# Minibinder substitutions against Craniofacial development protein 2-like from Solanaceae

Target sequence: MVRGIPHTDKLFIGGDFNGHIGATSRGYDDVHGGFGFRDRNGGGTSLLDFARAFDLVIANSSFPKKREHLVTFRSSVAETQIDYLLCRKFDKGLCTDCKVIPTEYLLALHKLLVMDLEITRKSATYN

Starting binder: MPIYVENDFVIAFVEDGKLRIVLFPKKKSFRFLIIYNPEKKSITIVEFKRDEETFKKFLKRIKR

Predicted structure:
């Protein structure tokens, strides 16, 4: 277990949460950026409550994307969003993109989910 | 010098002041933390399987 994390460190959370956060931020504007896929379910509500309790935002929900970049899981019967990456609300402005890399539907059930962040000053002159 | 770490389900690296985190395909549920320390220029991955209580306790510690 990591011991003593300085508050200057950057924290990111990810994984398979097996829940649908839904296409809109309704009721969760503080953690859901307003972009998503289909209807919210109970698992999605649980994830949103979790994000709110720990002052996180869901990076997948923060950027407008075509459906193929939002779907994290594809099977013969369903396309869903169940895998997420999260960052601290304080660090929301560092996240520059979050998207799924589309693959052929026959190759994999879970798709690659990528988050990009700018963790140093963009315009600063380095000394 | 790029910083690079990986395990069975995530790759994280820093190059030119940019951090990229890639969660890649896996068959079962995992949840993880990535901790980037800009002073030490290091990335740590903390994995949480089957123990959501430990994950929540850990998050409460770092929220302080």
């Amino acid at each position: 277990m990591v011991r003593g994390i300085p508050h200057t460190d950057k924290l990111f959370i990810g994984g398979d949460f097996n829940g649908h956060i839904g296409a809109t931020s309704r009721g969760y504007d503080d953690v859901h950026g307003g972009f998503g896929f289909r209807d919210r379910n109970g698992g999605g509500t649980s994830l949103l409550d979790f994000a709110r309790a720990f002052d996180l935002v869901i990076a997948n929900s923060s950027f407008p994307k075509k459906r193929e970049h939002l779907v994290t899981f594809r099977s013969s019967v369903a396309e869903t969003q169940i895998d997420y990456l999260l960052c601290r609300k304080f660090d929301k402005g560092l996240c520059t993109d979050c998207k799924v890399i589309p693959t052929e539907y026959l190759l994999a059930l879970h798709k690659l989910l990528v988050m990009d962040l700018e963790i140093t000053r963009k315009s600063a002159t380095y000394n | 010098m790029p910083i690079y770490v990986e395990n069975d389900f995530v790759i994280a690296f820093v190059e030119d002041g940019k951090l990229r985190i890639v969660l890649f395909p896996k068959k079962k549920s995992f949840r993880f933390l990535i901790i980037y320390n800009p002073e030490k220029k290091s990335i740590t991955i903390v994995e949480f399987k089957r123990d959501e209580e430990t994950f929540k306790k850990f998050l409460k510690r770092i929220k302080r």

All structures and changes in binding described here are computed predictions, not measurements.

## Leu33→Met

Binder Leu33, in the fourth strand, rests against target Leu11. Replacing it with methionine leaves predicted affinity about the same. Met33 keeps that contact, so either hydrophobic side chain seems adequate. The starting design remains the template, the best design so far, on which each mutant is built.

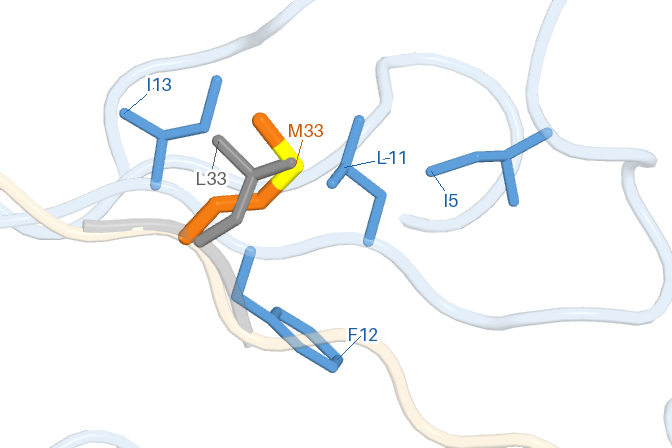
Leu33→Met near target Leu11 and Ile13, with the old side chain gray, the new one orange and target residues blue. These views use one predicted model apiece and draw its polar contacts as dashes; only those that persist from model to model count as bonds in the text.

## Arg20→Lys/Phe58→Leu

In the binder's third strand, Arg20 touches target Val114 and forms a salt bridge with Asp116, while Phe58 in the helix covers target Met1 and Val2. The pair is computed to be unfavorable. Lys20 preserves arginine's contacts, but Leu58 only grazes Val2. Lost hydrophobic coverage is a plausible cause, though neither substitution is tested alone.

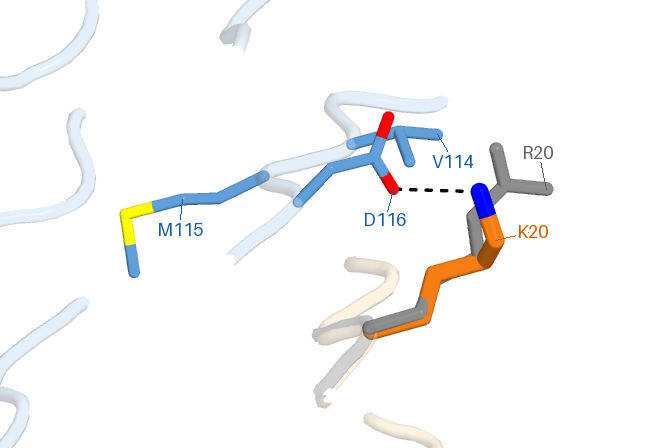
Arg20→Lys beside target Val114 and Asp116.

## Ile21→Leu/Ser29→Asp/Phe55→Gln

Binder Ile21 contacts target Phe12 and Leu85 and pairs its backbone with Met115. Loop residue Ser29 hydrogen-bonds to the target Asp16 backbone, and helical Phe55 meets target Ile13 and Phe50.

Together the substitutions are predicted to be tolerated. Leu21 retains the pairing and lies against Phe12 and Met115, Asp29 hardly reaches Asp16, and Gln55 has no lasting target contact. Why these losses cost so little is unclear. The template is unchanged.

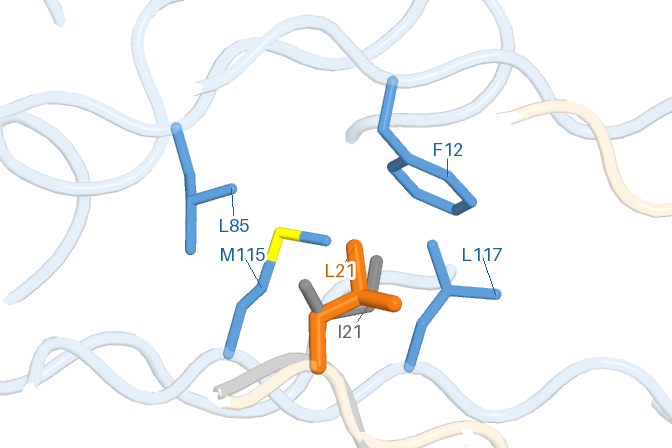
Ile21→Leu among target Phe12, Leu85 and Met115.

## Ile34→Val

Binder Ile34 meets target Phe12 through both its side chain and backbone hydrogen bonding. Shortening it is predicted to be harmless, though it is not adopted. Val34 keeps both interactions, probably because it is also β-branched and suits a strand.

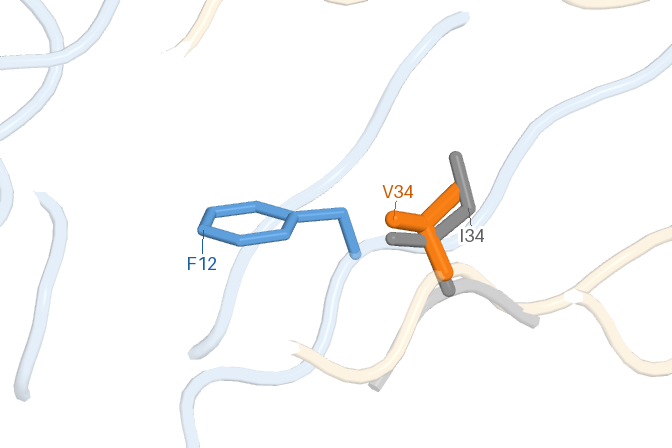
Ile34→Val next to target Phe12.

## Phe24→Val/Phe30→Leu/Ile35→Phe

Binder Phe24, in a loop, leans on target Leu112. In the fourth strand, Phe30 bonds to target Asp16 through its backbone, and Ile35 touches target Ile5 and Asp9.

Predicted affinity increases, and this mutant becomes the template. Val24 and Leu30 keep their predecessors' contacts, while Phe35 settles against Leu11. Binder Asn37 gains a hydrogen bond to target Asp9, and binder Leu23 reaches target Gly14 and Leu85. An aromatic ring may suit the hydrophobic surface at Leu11, but the gain belongs to the set.

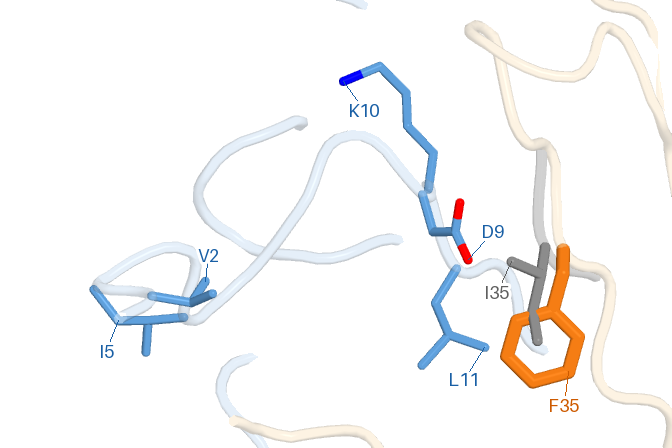
Ile35→Phe near target Ile5, Asp9 and Leu11.

## Ile21→Tyr/Phe32→Ile/Leu33→Pro

These binder strand residues all face the target: Ile21 at Phe12 and Met115, Phe32 backbone-bonded to Gly14, and Leu33 against Leu11 and Ile13. The combination is predicted to be severely damaging, and no reliable bound arrangement emerges. Proline lacks an amide hydrogen and distorts strands, and tyrosine may crowd position 21, but their effects cannot be separated.

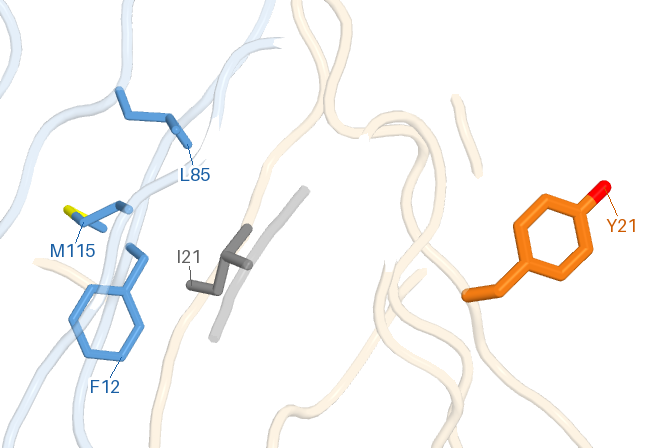
Ile21→Tyr, overlaid on the template's pose, with target Phe12, Leu85 and Met115.

## Leu23→Met

Binder Leu23 pairs its backbone with target Leu113 and nestles against Gly14, Gly15, Leu85 and Leu113. Methionine makes little difference to predicted affinity. It keeps the pairing and trades Leu85 for Asp83, apparently filling the space comparably. The template retains leucine.

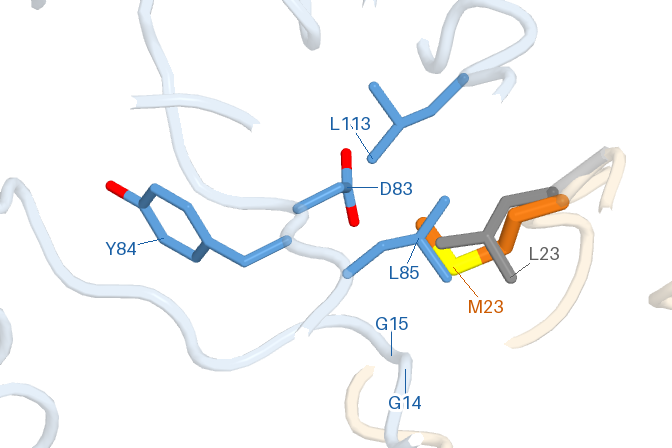
Leu23→Met among target Gly14, Gly15, Asp83, Leu85 and Leu113.

## Leu30→His

Binder Leu30 engages target Asp16 only through its backbone. Histidine is predicted to be tolerated but offers no gain, so leucine stays. The backbone bond persists, and the side chain appears to have little direct role.

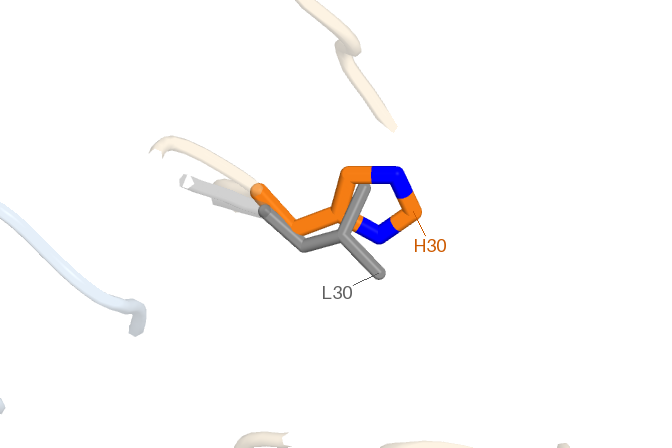
Leu30→His, with no target residue close enough to be drawn.

## Tyr36→Ala

Near the end of the fourth strand, binder Tyr36 pairs with the target Lys10 backbone and lays its ring on Ile119. With alanine, predicted affinity decreases sharply. The pairing survives, but the side-chain contact disappears. Binder Pro38 now touches Ile119, yet seems a poor replacement for the ring's broad surface.

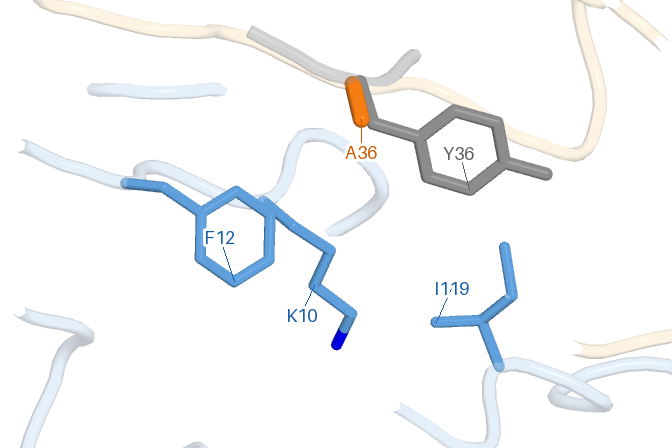
Tyr36→Ala near target Lys10, Phe12 and Ile119.

## Ile21→Pro/Ile34→Leu

Binder Ile21 and Ile34 both touch target Phe12, and their backbones pair with target Met115 and Phe12, respectively. This mutant is computed to be highly unfavorable, with no dependable docked structure. Proline probably disrupts the pairing with Met115, although Leu34 may contribute.

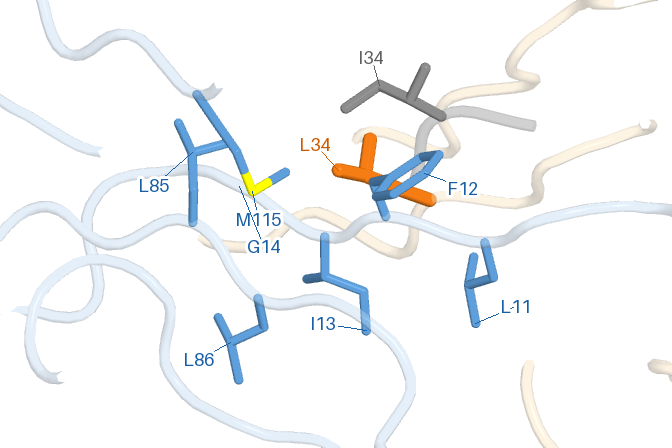
Ile34→Leu, overlaid on the template's pose, near target Phe12, Leu85 and Met115.

## Val24→Lys

Binder Val24 sits against target Leu112 in the loop after the third strand. Lysine is predicted to be advantageous and is carried forward. Lys24 itself only brushes target His110, Lys111 and Leu112. However, binder Lys26 gains backbone bonding and packing with His110, and binder Ser29 hydrogen-bonds to target Asp16. The benefit may therefore come from a repositioned loop.

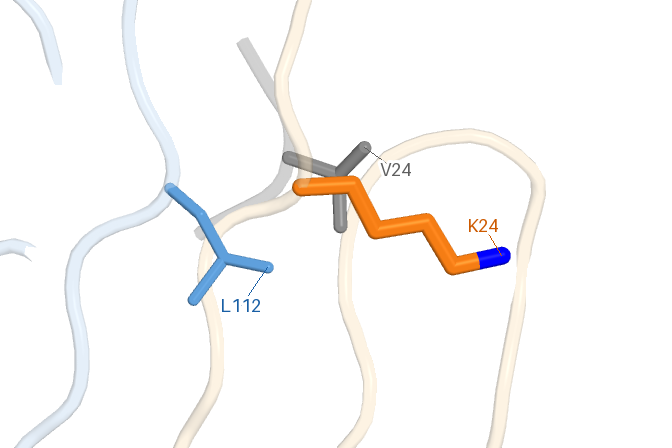
Val24→Lys beside target Leu112.

## Leu30→Phe

This substitution restores the starting residue at binder position 30, whose backbone bonds to target Asp16. The reversion is predicted to be harmful. That bond remains, but binder Lys26 loses its backbone bond to target His110, and binder Val22 leaves target Leu112. The effect looks indirect, perhaps through loop shape. Since histidine is tolerated in the earlier template, a ring alone does not explain it.

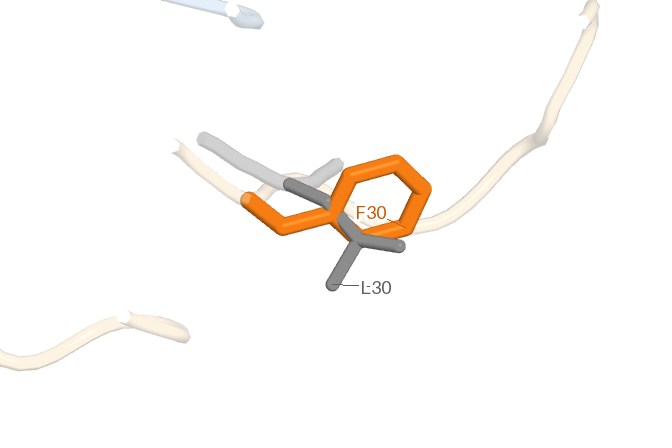
Leu30→Phe, with no target residue within drawing range.

## Val14→Phe/Arg50→Leu/Ile62→Phe

Binder Val14, in the second strand, touches target Ile119. Binder loop residue Arg50 contacts target Asn18 and forms a salt bridge with Asp16, and helical Ile62 rests on target Leu11.

Predicted affinity decreases. Phe14 scarcely meets Ile119, Leu50 exchanges the salt bridge for contact with target Phe50, and Phe62 merely skims target Asp9 and Arg88. Added hydrophobicity apparently fails to make up for lost fit and charge pairing, though no single substitution can be blamed.

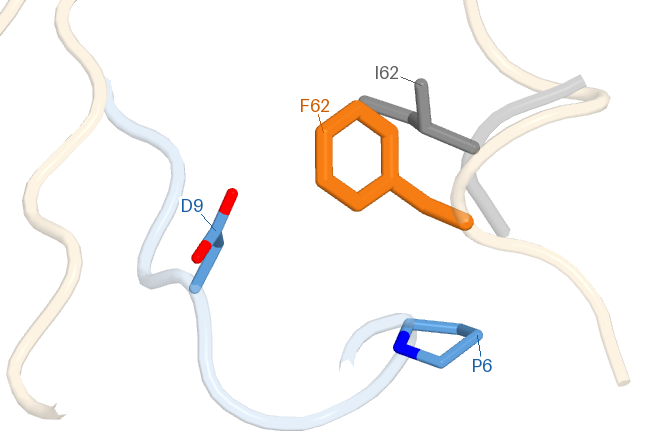
Ile62→Phe near target Pro6 and Asp9, with the template overlaid on the mutant's pose.

## Leu23→Met/Phe35→Ile

In the current template, binder Leu23 contacts target Gly14, Leu85 and Leu113, and Phe35 covers target Ile5 and Leu11. Changing both is computed to be unfavorable. Met23 shifts toward Gly15 and Asp83, Ile35 gives up Leu11 for Asp9, and binder Lys26 releases target His110. Because Met23 alone is tolerated in an earlier template, losing Phe35 is the likelier cause, though this is not isolated.

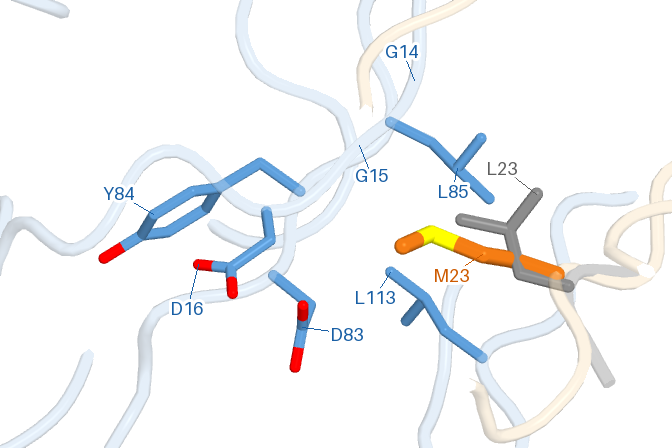
Leu23→Met near target Gly15, Asp83, Leu85 and Leu113.

## Lys26→Ser/Lys63→Leu

Binder Lys26 touches target His110 and bonds to its backbone. At the helix's end, binder Lys63 hydrogen-bonds to the target Ala53 backbone and contacts Phe54.

The pair is predicted to be helpful and joins the template. Ser26 makes backbone bonds with Leu109 as well as His110, while Leu63 lies against target Leu11, Phe54 and Arg88. A small residue may let the loop approach more closely, and leucine suits the largely hydrophobic patch; either or both could explain the gain.

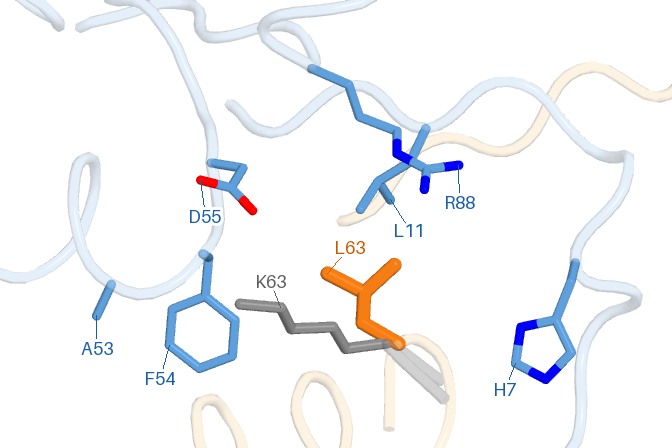
Lys63→Leu among target Leu11, Ala53, Phe54 and Arg88.

## Phe32→Leu/Leu33→Gln

Binder Phe32 pairs with the target Gly14 backbone, and Leu33 covers target Leu11 and Ile13. Here predicted affinity decreases. Leu32 keeps the pairing, but Gln33 makes only glancing contacts, and binder Ser26 loses its bonds to target Leu109 and His110. A polar amide probably suits this hydrophobic surface poorly, though Leu32 may share responsibility.

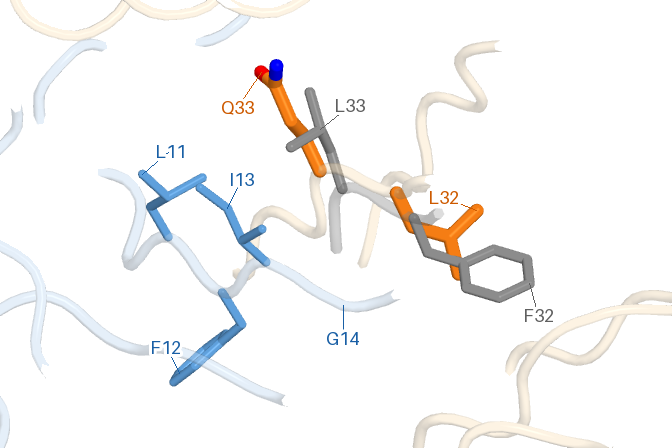
Phe32→Leu/Leu33→Gln along target Leu11, Phe12, Ile13 and Gly14.

## Arg31→Ser

Binder Arg31 hydrogen-bonds to the target Asp16 backbone and lies against Phe17. Serine is predicted to be strongly damaging. It still bonds to Asp16 but no longer reaches Phe17, and binder Arg50 loses its packing against Asp16. Arginine's length, and perhaps its charge near the aspartate, seem to matter beyond the hydrogen bond.

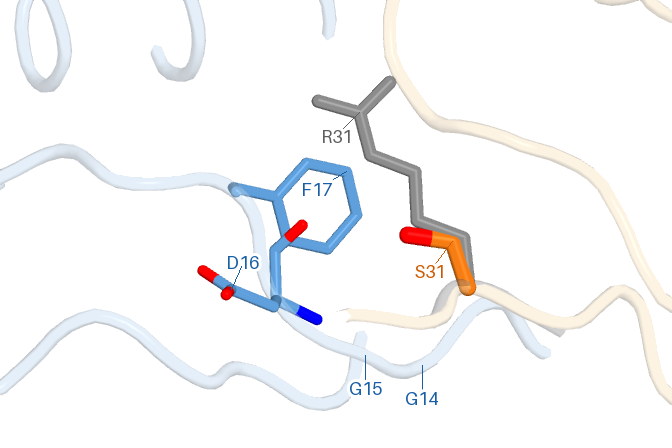
Arg31→Ser beside target Asp16 and Phe17.

## The final design

The best design is the Lys26→Ser/Lys63→Leu mutant, which differs from the start by Phe24→Lys/Lys26→Ser/Phe30→Leu/Ile35→Phe/Lys63→Leu. Its predicted affinity is much higher than the starting binder's, and its interface is modelled with confidence.

Final binder: MPIYVENDFVIAFVEDGKLRIVLKPSKKSLRFLIFYNPEKKSITIVEFKRDEETFKKFLKRILR

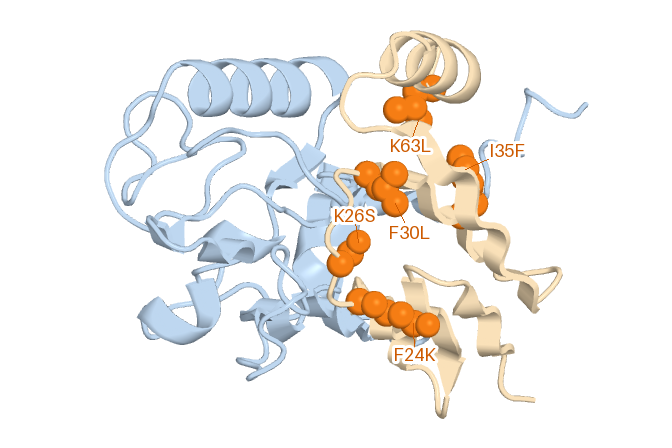
The final complex, with the target pale blue, the binder pale orange and side chains that differ from the start as orange spheres.

## What this target wants

The predictions favor a binder that pairs its strands with two target segments: binder residues 19–23 along target Leu113–Leu117, and binder residues 30–36 along target Lys10–Asp16. The clearest side-chain preferences are a large ring at binder Tyr36, covering target Ile119, and a long, basic Arg31 beside target Asp16 and Phe17.

Hydrophobic side chains are favored at binder positions 21, 23, 33 and 34, with room for conservative swaps. Phe35 and Leu63, both against target Leu11, belong to favorable combinations. In the binder loop, Lys24 is preferred to valine and Ser26 accompanies backbone bonding to target Leu109 and His110, while just beyond it Leu30 is preferred to phenylalanine.

The predictions argue against truncating Tyr36 or Arg31. On the weaker evidence of combined substitutions, they also disfavor proline in the pairing strands, a polar residue at 33, a smaller one at 58, added bulk at 14, 21 or 62, and loss of the salt bridge between binder Arg50 and target Asp16.